Designing a minibinder against the phenylalanine–tRNA ligase beta subunit

The target was the phenylalanine–tRNA ligase beta subunit from Verrucomicrobiota, possibly just one domain of it.

Target sequence: MRTAKPKVDVYDLKGILEEFLEHFGVRGVNHARRPDSTGLFLESATISLGKNALGEMGQLLPALAKHYDLRDAVLLAELNLDLLLARRNQSKTFKALPAYPAIRRDVAMLVPEATTHEAVLNTVRQTKPQNLEAIELFDVFRGKNVPDGQKSMAYAFTYRNPERTLTDAEVNAAQEKLVEQLKRTIQATVRES

Starting binder sequence: RRRRFRADGLLVLIVAYRDRRTGILYVAIIVARDEEDMLRFLADVVEPAEEGESTLDRLRRAR

Modelled complex:
């Protein structure tokens, strides 16, 4: 049986959109999901900035995709850029020119096979670790030293403060808090580093 | 006006345009895994919409 291409979904779009909005320095963005199909989207969300409508996002309805001869899922967000520019955080824009080095911490963790990257991202978002700038999944391993029913997920966490150099001590404290929350929420087993 | 990049095996296109009727400036973010799909969507939906309407409004009129 031929392996189908991995399919892109609304969560992939949401992740990319969140990264895009972070570079704009906009806060207060809310997503309101519409799980039922519409005339445009199979699954979608409306996006607001406070009480103002910012736009919409979703997976293009399969009938529309077929109309345009698209062979796989296509996802689209369209946002009011005037609103984004009016509401962008100017000090965040200044922070996009970093003067201070980042500190990276890698974590390898054993998780149940059912654990998703999204579940890890949600836990990180809820923990709100101080000075965390970026999170990257860079390896997933199911080899000989991983128990059946589990997998190893390796993440890189990047910490930076736009106004000063971070100490190892404060990064270690933030990282330890994050790791403890991962252990609680997704039953991760983490190698001591 | 257009940025294309890869992230985790995804193709991402970011394009900004102005709806001439309303004057509203929009940005669209398009995500796909298939390069031909991205090119078709750009050519058949995004670029025609840039001439006078939002991408969503053009899609609404198509269906």

Nothing here was measured in a lab: all structures and effects on binding are computational predictions.

The first trial made L56T in the binder's second helix, and predicted binding stayed level. Leucine had rested against the target's L40, F41, E56, L76 and E78. The smaller threonine reached only L40 and E78, but hydrogen-bonded to E78, so polar contact may have made up for lost packing. The starting design remained the baseline.

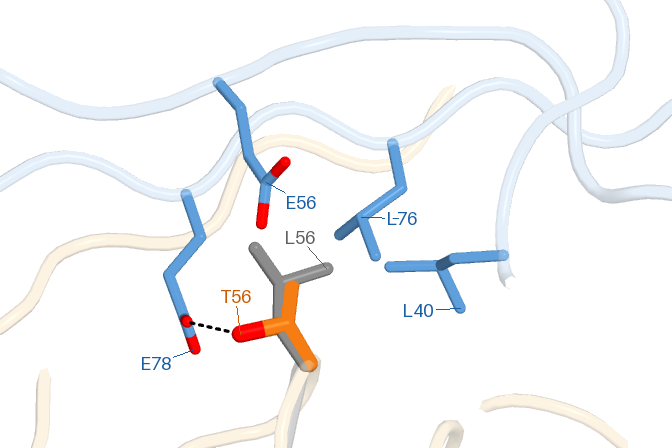
L56T with the target's L40, E56, L76 and E78, showing the old side chain in gray, the new one in orange and target residues in blue. In every panel, a dashed line is a polar contact in that particular model; some don't hold up in repeat predictions, and the text doesn't count them.

Swapping in L25I, D34L and D44L left the binder a far weaker one by prediction. The variant could not be placed reliably on the target, so its contacts are unknown. In the baseline, the binder's L25 made backbone hydrogen bonds with the target's L81 and D82, its D34 formed a salt bridge with the target's R71, and its D44 lay against the target's Y68. Leucine cannot form that bridge, but no single mutation could be blamed.

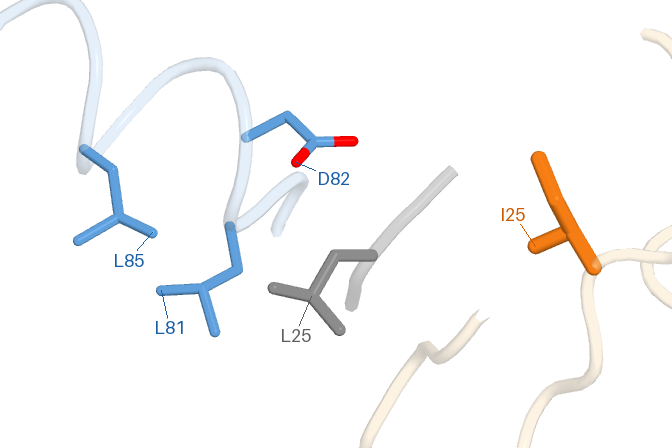
L25I beside the target's L81, D82 and L85.

When it came to A7R, L25R and S54K, predicted binding got better. Each placed a positive charge near an acidic target residue. In the binder's first strand, R7 bridged to the target's E19, where alanine had made no lasting contact. In the third strand, R25 added a salt bridge to the target's D82, and in a loop, K54 replaced serine's hydrogen bond to the target's E78 with a salt bridge. Matching charges plausibly helped, though the individual shares are unknown. All three mutations entered the baseline.

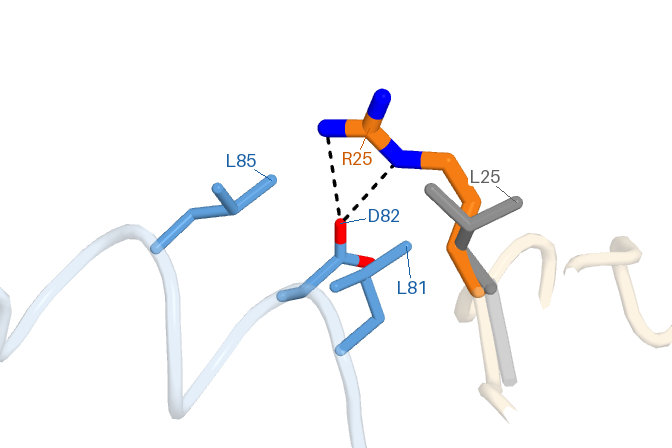
L25R beside the target's L81, D82 and L85.

Next came I29L, predicted to be probably indistinguishable from the baseline. Like isoleucine, leucine in this third-strand position paired its backbone with the target's A77 and leaned on the target's F20, and it also reached L17 there. That hydrophobic patch seemed content with either isomer, and I29 stayed.

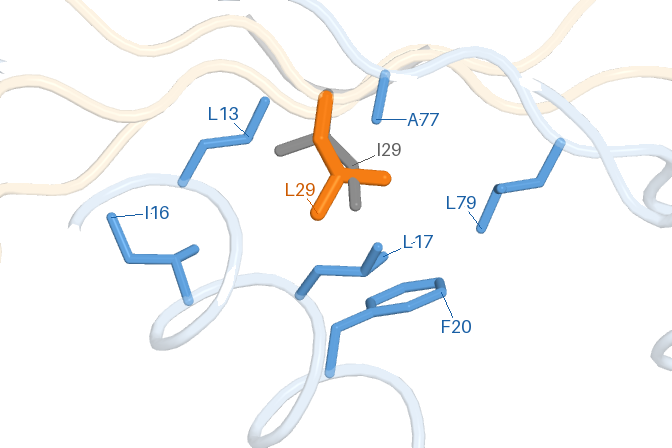
I29L with the target's L13, I16, L17, F20, A77 and L79.

The predicted outcome of Y17D with R63Y was a loss. The binder's Y17, in the second strand, had hydrogen-bonded to the target's E78, while the short, negative aspartate found no steady partner. At the binder's tail, tyrosine settled against the target's L61, A63 and L64 but gave up arginine's hydrogen bond to the backbone of the target's G39. Either missing bond could have mattered.

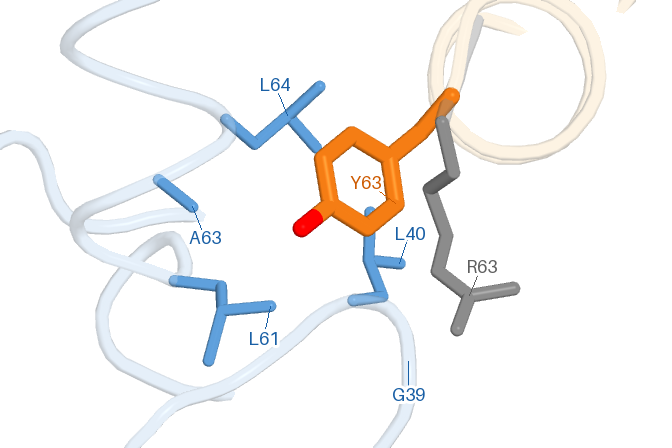
R63Y with the target's G39, L40, L61, A63 and L64.

Binding-wise, the Y26F variant was essentially unchanged in the model. Without its hydroxyl, this third-strand ring still lay over the target's E78 and N80, and it touched L79 too. The hydroxyl apparently added little, and the baseline kept tyrosine.

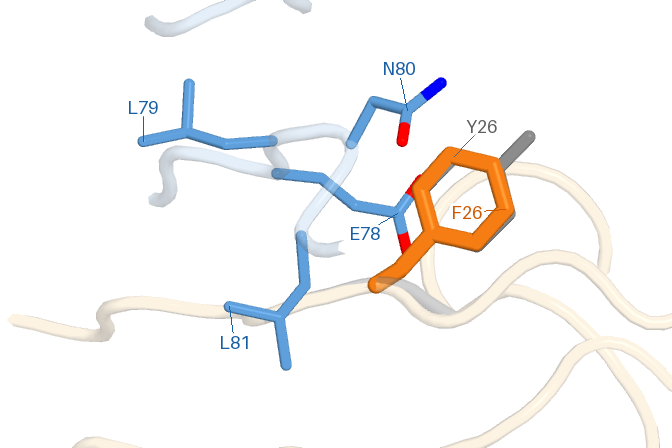
Y26F with the target's E78, L79, N80 and L81.

Given R3F and V45F, predicted binding dropped. Binder position 3 had no persistent contact with the target either way. In the first helix, F45 met the target's Y68 just as valine had, while the binder's L59 shifted from Y68 to the target's L40. The larger ring may have crowded its neighbour, but the contacts do not settle the cause.

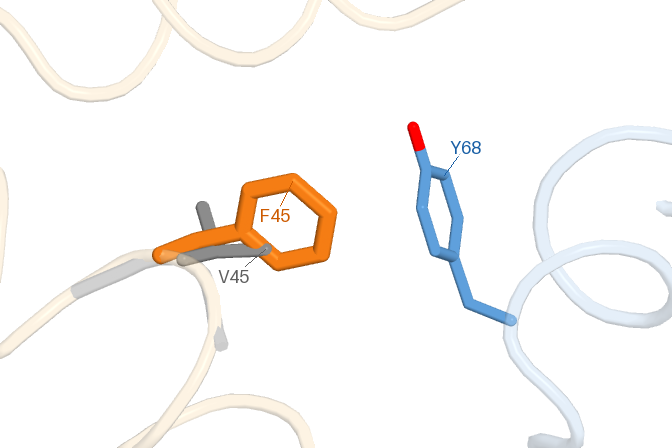
V45F beside the target's Y68.

Swapping in I30V and L56T made for a stronger predicted binder. In the third strand, the shorter valine only grazed the target's L76, which isoleucine had pressed against. T56 again traded some packing for a hydrogen bond to the target's E78, and the neighbouring binder residue T55 gained one as well. Perhaps the smaller side chains let the second helix sit better against E78. L56T alone had been neutral, but on an earlier baseline, so I30V cannot simply take the credit. Both were carried forward.

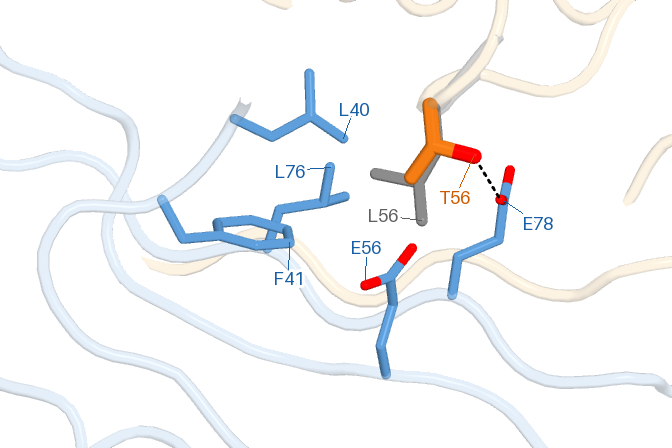
L56T with the target's L40, F41, E56, L76 and E78.

With Y26H, modelled binding stayed about where it was. Histidine gave up tyrosine's packing along the target's E78, L79 and N80 and instead hydrogen-bonded to the backbone of L79. The exchange looked roughly even, and it was not kept.

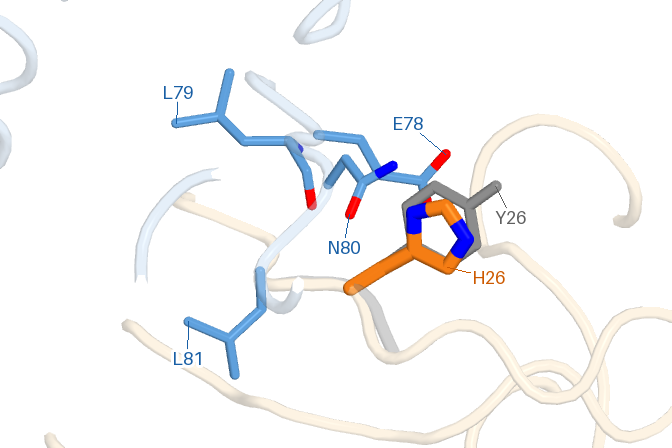
Y26H with the target's E78, L79, N80 and L81.

The combination of I24T, I29W and T55N was predicted to be far looser than the baseline. Binder position 24 stayed at the fringe, and N55 lost threonine's side-chain hydrogen bond to the target's E78. W29 spread over the target's L17, F20, A77 and L79, but the binder's V12 and I14 came away from the target's I16 and F20. Tryptophan may have propped the surfaces apart, though it was never tried alone.

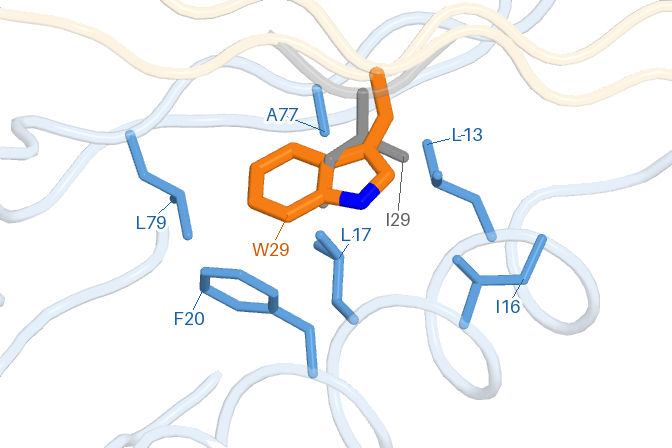
I29W with the target's L13, I16, L17, F20, A77 and L79.

The computed outcome of Y26R, D37S and T56L was a large loss. R26 kept only the ring's contact with the target's E78 and formed no salt bridge. In the first helix, S37 preserved the hydrogen bonds to the backbone of the target's R71 and D72 but no longer nestled against R71. L56 regained the target's F41 and E56 while losing the side-chain bond to E78. These small sacrifices may have added up, but they cannot be ranked.

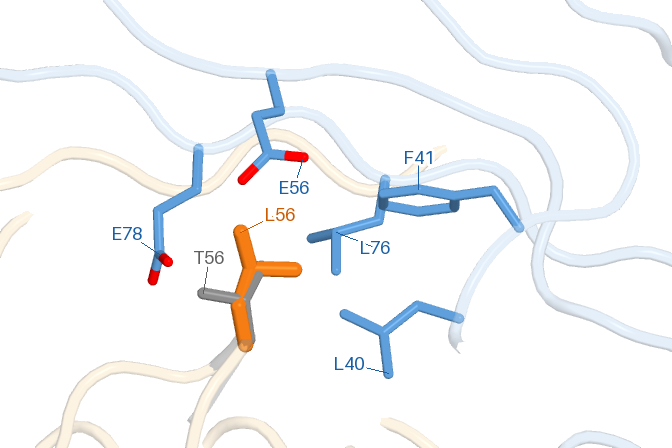
T56L with the target's L40, F41, E56, L76 and E78.

In predicted binding, the I24V variant was about unchanged. Both side chains merely brushed the target's N80 and D82 from the third strand, so there was probably little to lose by trimming a methyl group. The baseline stood.

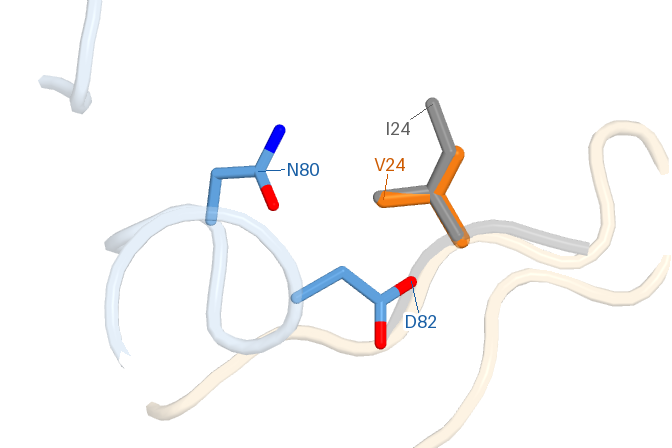
I24V beside the target's N80 and D82.

Given T55I, predicted binding rose. Threonine, in the second helix, had hydrogen-bonded to the target's E78 through both backbone and side chain. Isoleucine kept the backbone bond and packed against the target's L76, while the binder's T56 gained a backbone bond to E78. With that glutamate still well supplied with partners, covering a hydrophobic leucine was probably worth more than the hydroxyl. T55I joined the baseline.

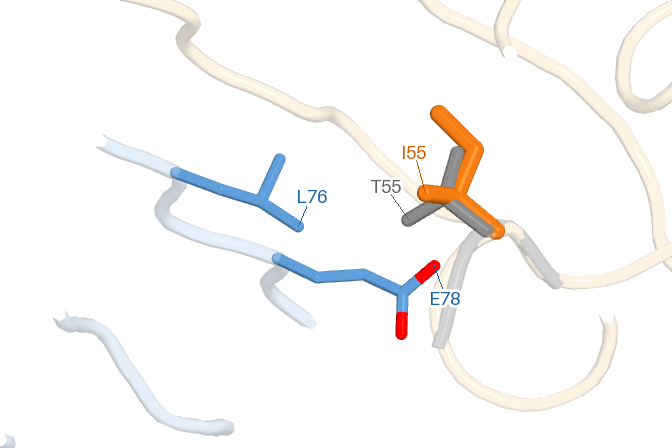
T55I with the target's L76 and E78.

Swapping in R60A left an about equally good binder, by prediction. Arginine had reached from the second helix to lie on the target's L40 and form a salt bridge with the target's E56, whereas alanine hardly met L40. The bridge may have been worth little, or been offset by one regained between the binder's E36 and the target's R71. R60 stayed.

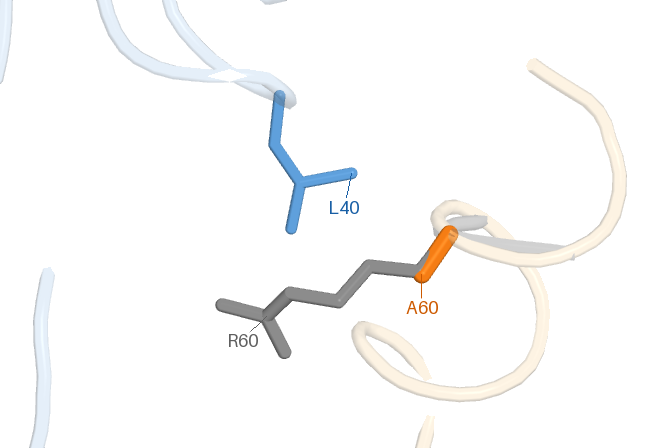
R60A beside the target's L40.

When it came to A62S, expected binding held steady. Alanine, at the end of the second helix, had touched the target's H67 and Y68. Serine lost H67 but hydrogen-bonded to Y68, apparently a fair trade, and the baseline did not change.

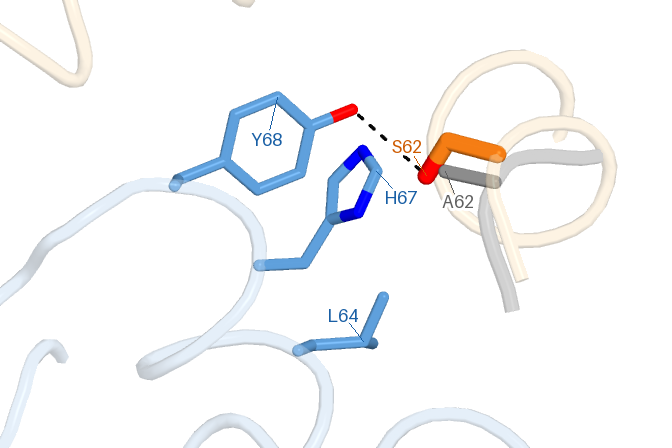
A62S with the target's L64, H67 and Y68.

A trial of A28R, D37Q and R58M came out far looser in the prediction. The longer Q37 kept the hydrogen bond to the backbone of the target's R71 but lost the one to D72. Binder positions 28 and 58 had little target contact before or after, although arginine in place of a small strand residue could have disturbed the binder's own packing. The contacts alone do not explain so large a drop.

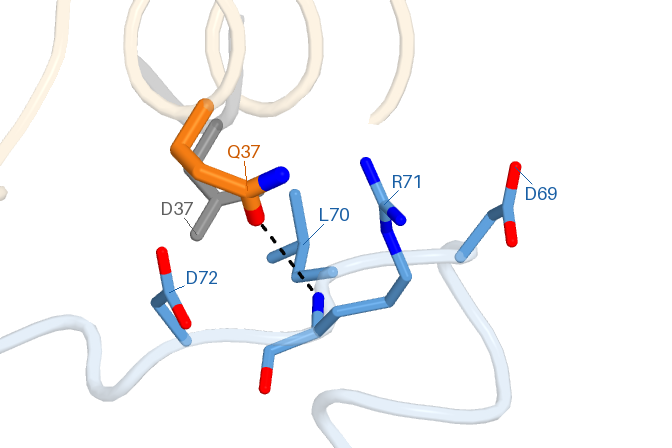
D37Q with the target's D69, L70, R71 and D72.

For R25Y, F41R and L59M, the predicted outcome was a loss. Y25 kept its backbone bonds but could not form the salt bridge to the target's D82. The binder's F41, in the first helix, had sat on the target's hydrophobic L60 and V74; arginine left them and brought its positive charge near the target's R71. M59 widened its reach from the target's Y68 to L40, L60, L64 and L76. F41R was a plausible culprit, but it was not isolated.

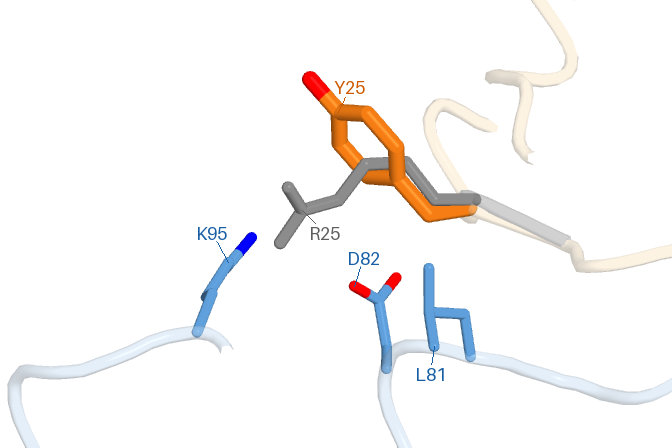
R25Y with the target's L81, D82 and K95.

Binding-wise, the variant with R25Y and V45M was computed to be about unchanged. Y25 again lacked the bridge to the target's D82, and M45 rested on the target's Y68 as valine had. That bridge thus seemed dispensable, although new ones from the binder's R33 and E36 to the target's D72 and R71 may have compensated. This pointed further toward F41R or L59M in the previous trial. Neither mutation was kept.

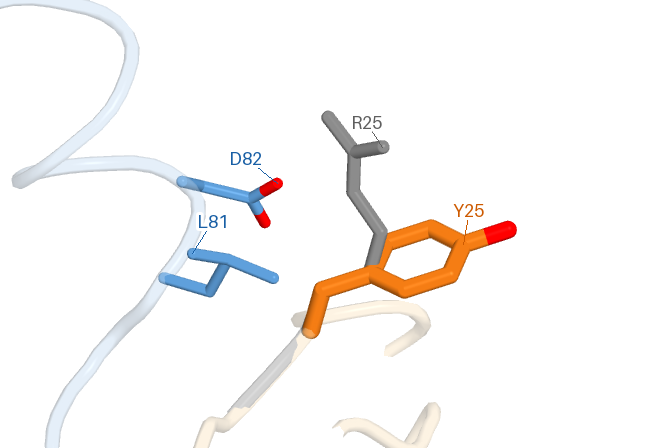
R25Y beside the target's L81 and D82.

The best design overall carried A7R, L25R, I30V, S54K, T55I and L56T. It had a confidently modelled interface and was predicted to bind far better than the starting design.

Final binder sequence: RRRRFRRDGLLVLIVAYRDRRTGIRYVAIVVARDEEDMLRFLADVVEPAEEGEKITDRLRRAR

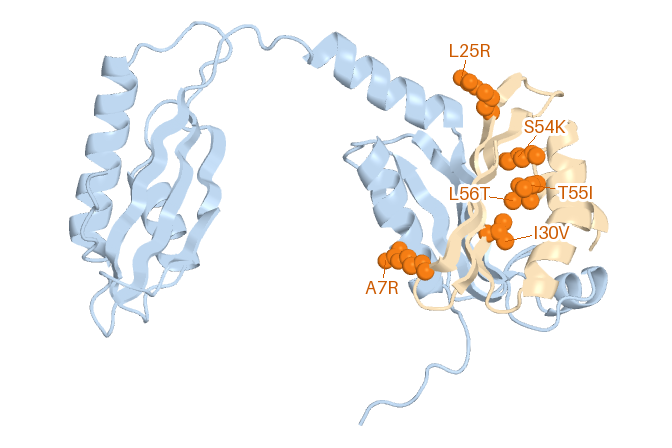
The final complex, with the target in pale blue, the binder in pale orange and side chains that differ from the start as orange spheres.

For this target, the predictions favor a binder strand whose positions 25, 27, 29 and 31 pair their backbones with the target's L81, L79, A77 and L75. Medium-sized hydrophobic side chains at binder positions 12, 14, 27, 29 and 31 cover the target's patch around I16 and F20. The target's E78 is a hub, best served here by tyrosine at binder position 17, the backbone at 55 and 56, and threonine at 56. Beside it, the target's L76 suits isoleucine at 55, in a design with valine at 30.

The predictions also favor, as a group, positive residues at binder positions 7, 25 and 54, facing the target's E19, D82 and E78, though not every salt bridge seems needed. Aspartates at binder positions 34 and 37 near the target's R71, phenylalanine at 41 and a ring at 26 look worth keeping, while 24, 60 and 62 tolerated the changes tried. The things to avoid, all inferred from combined mutations, are bulky aromatics at binder positions 29 and 45, arginine at 26, 28 or 41, a negative charge at 17, and replacing those aspartates.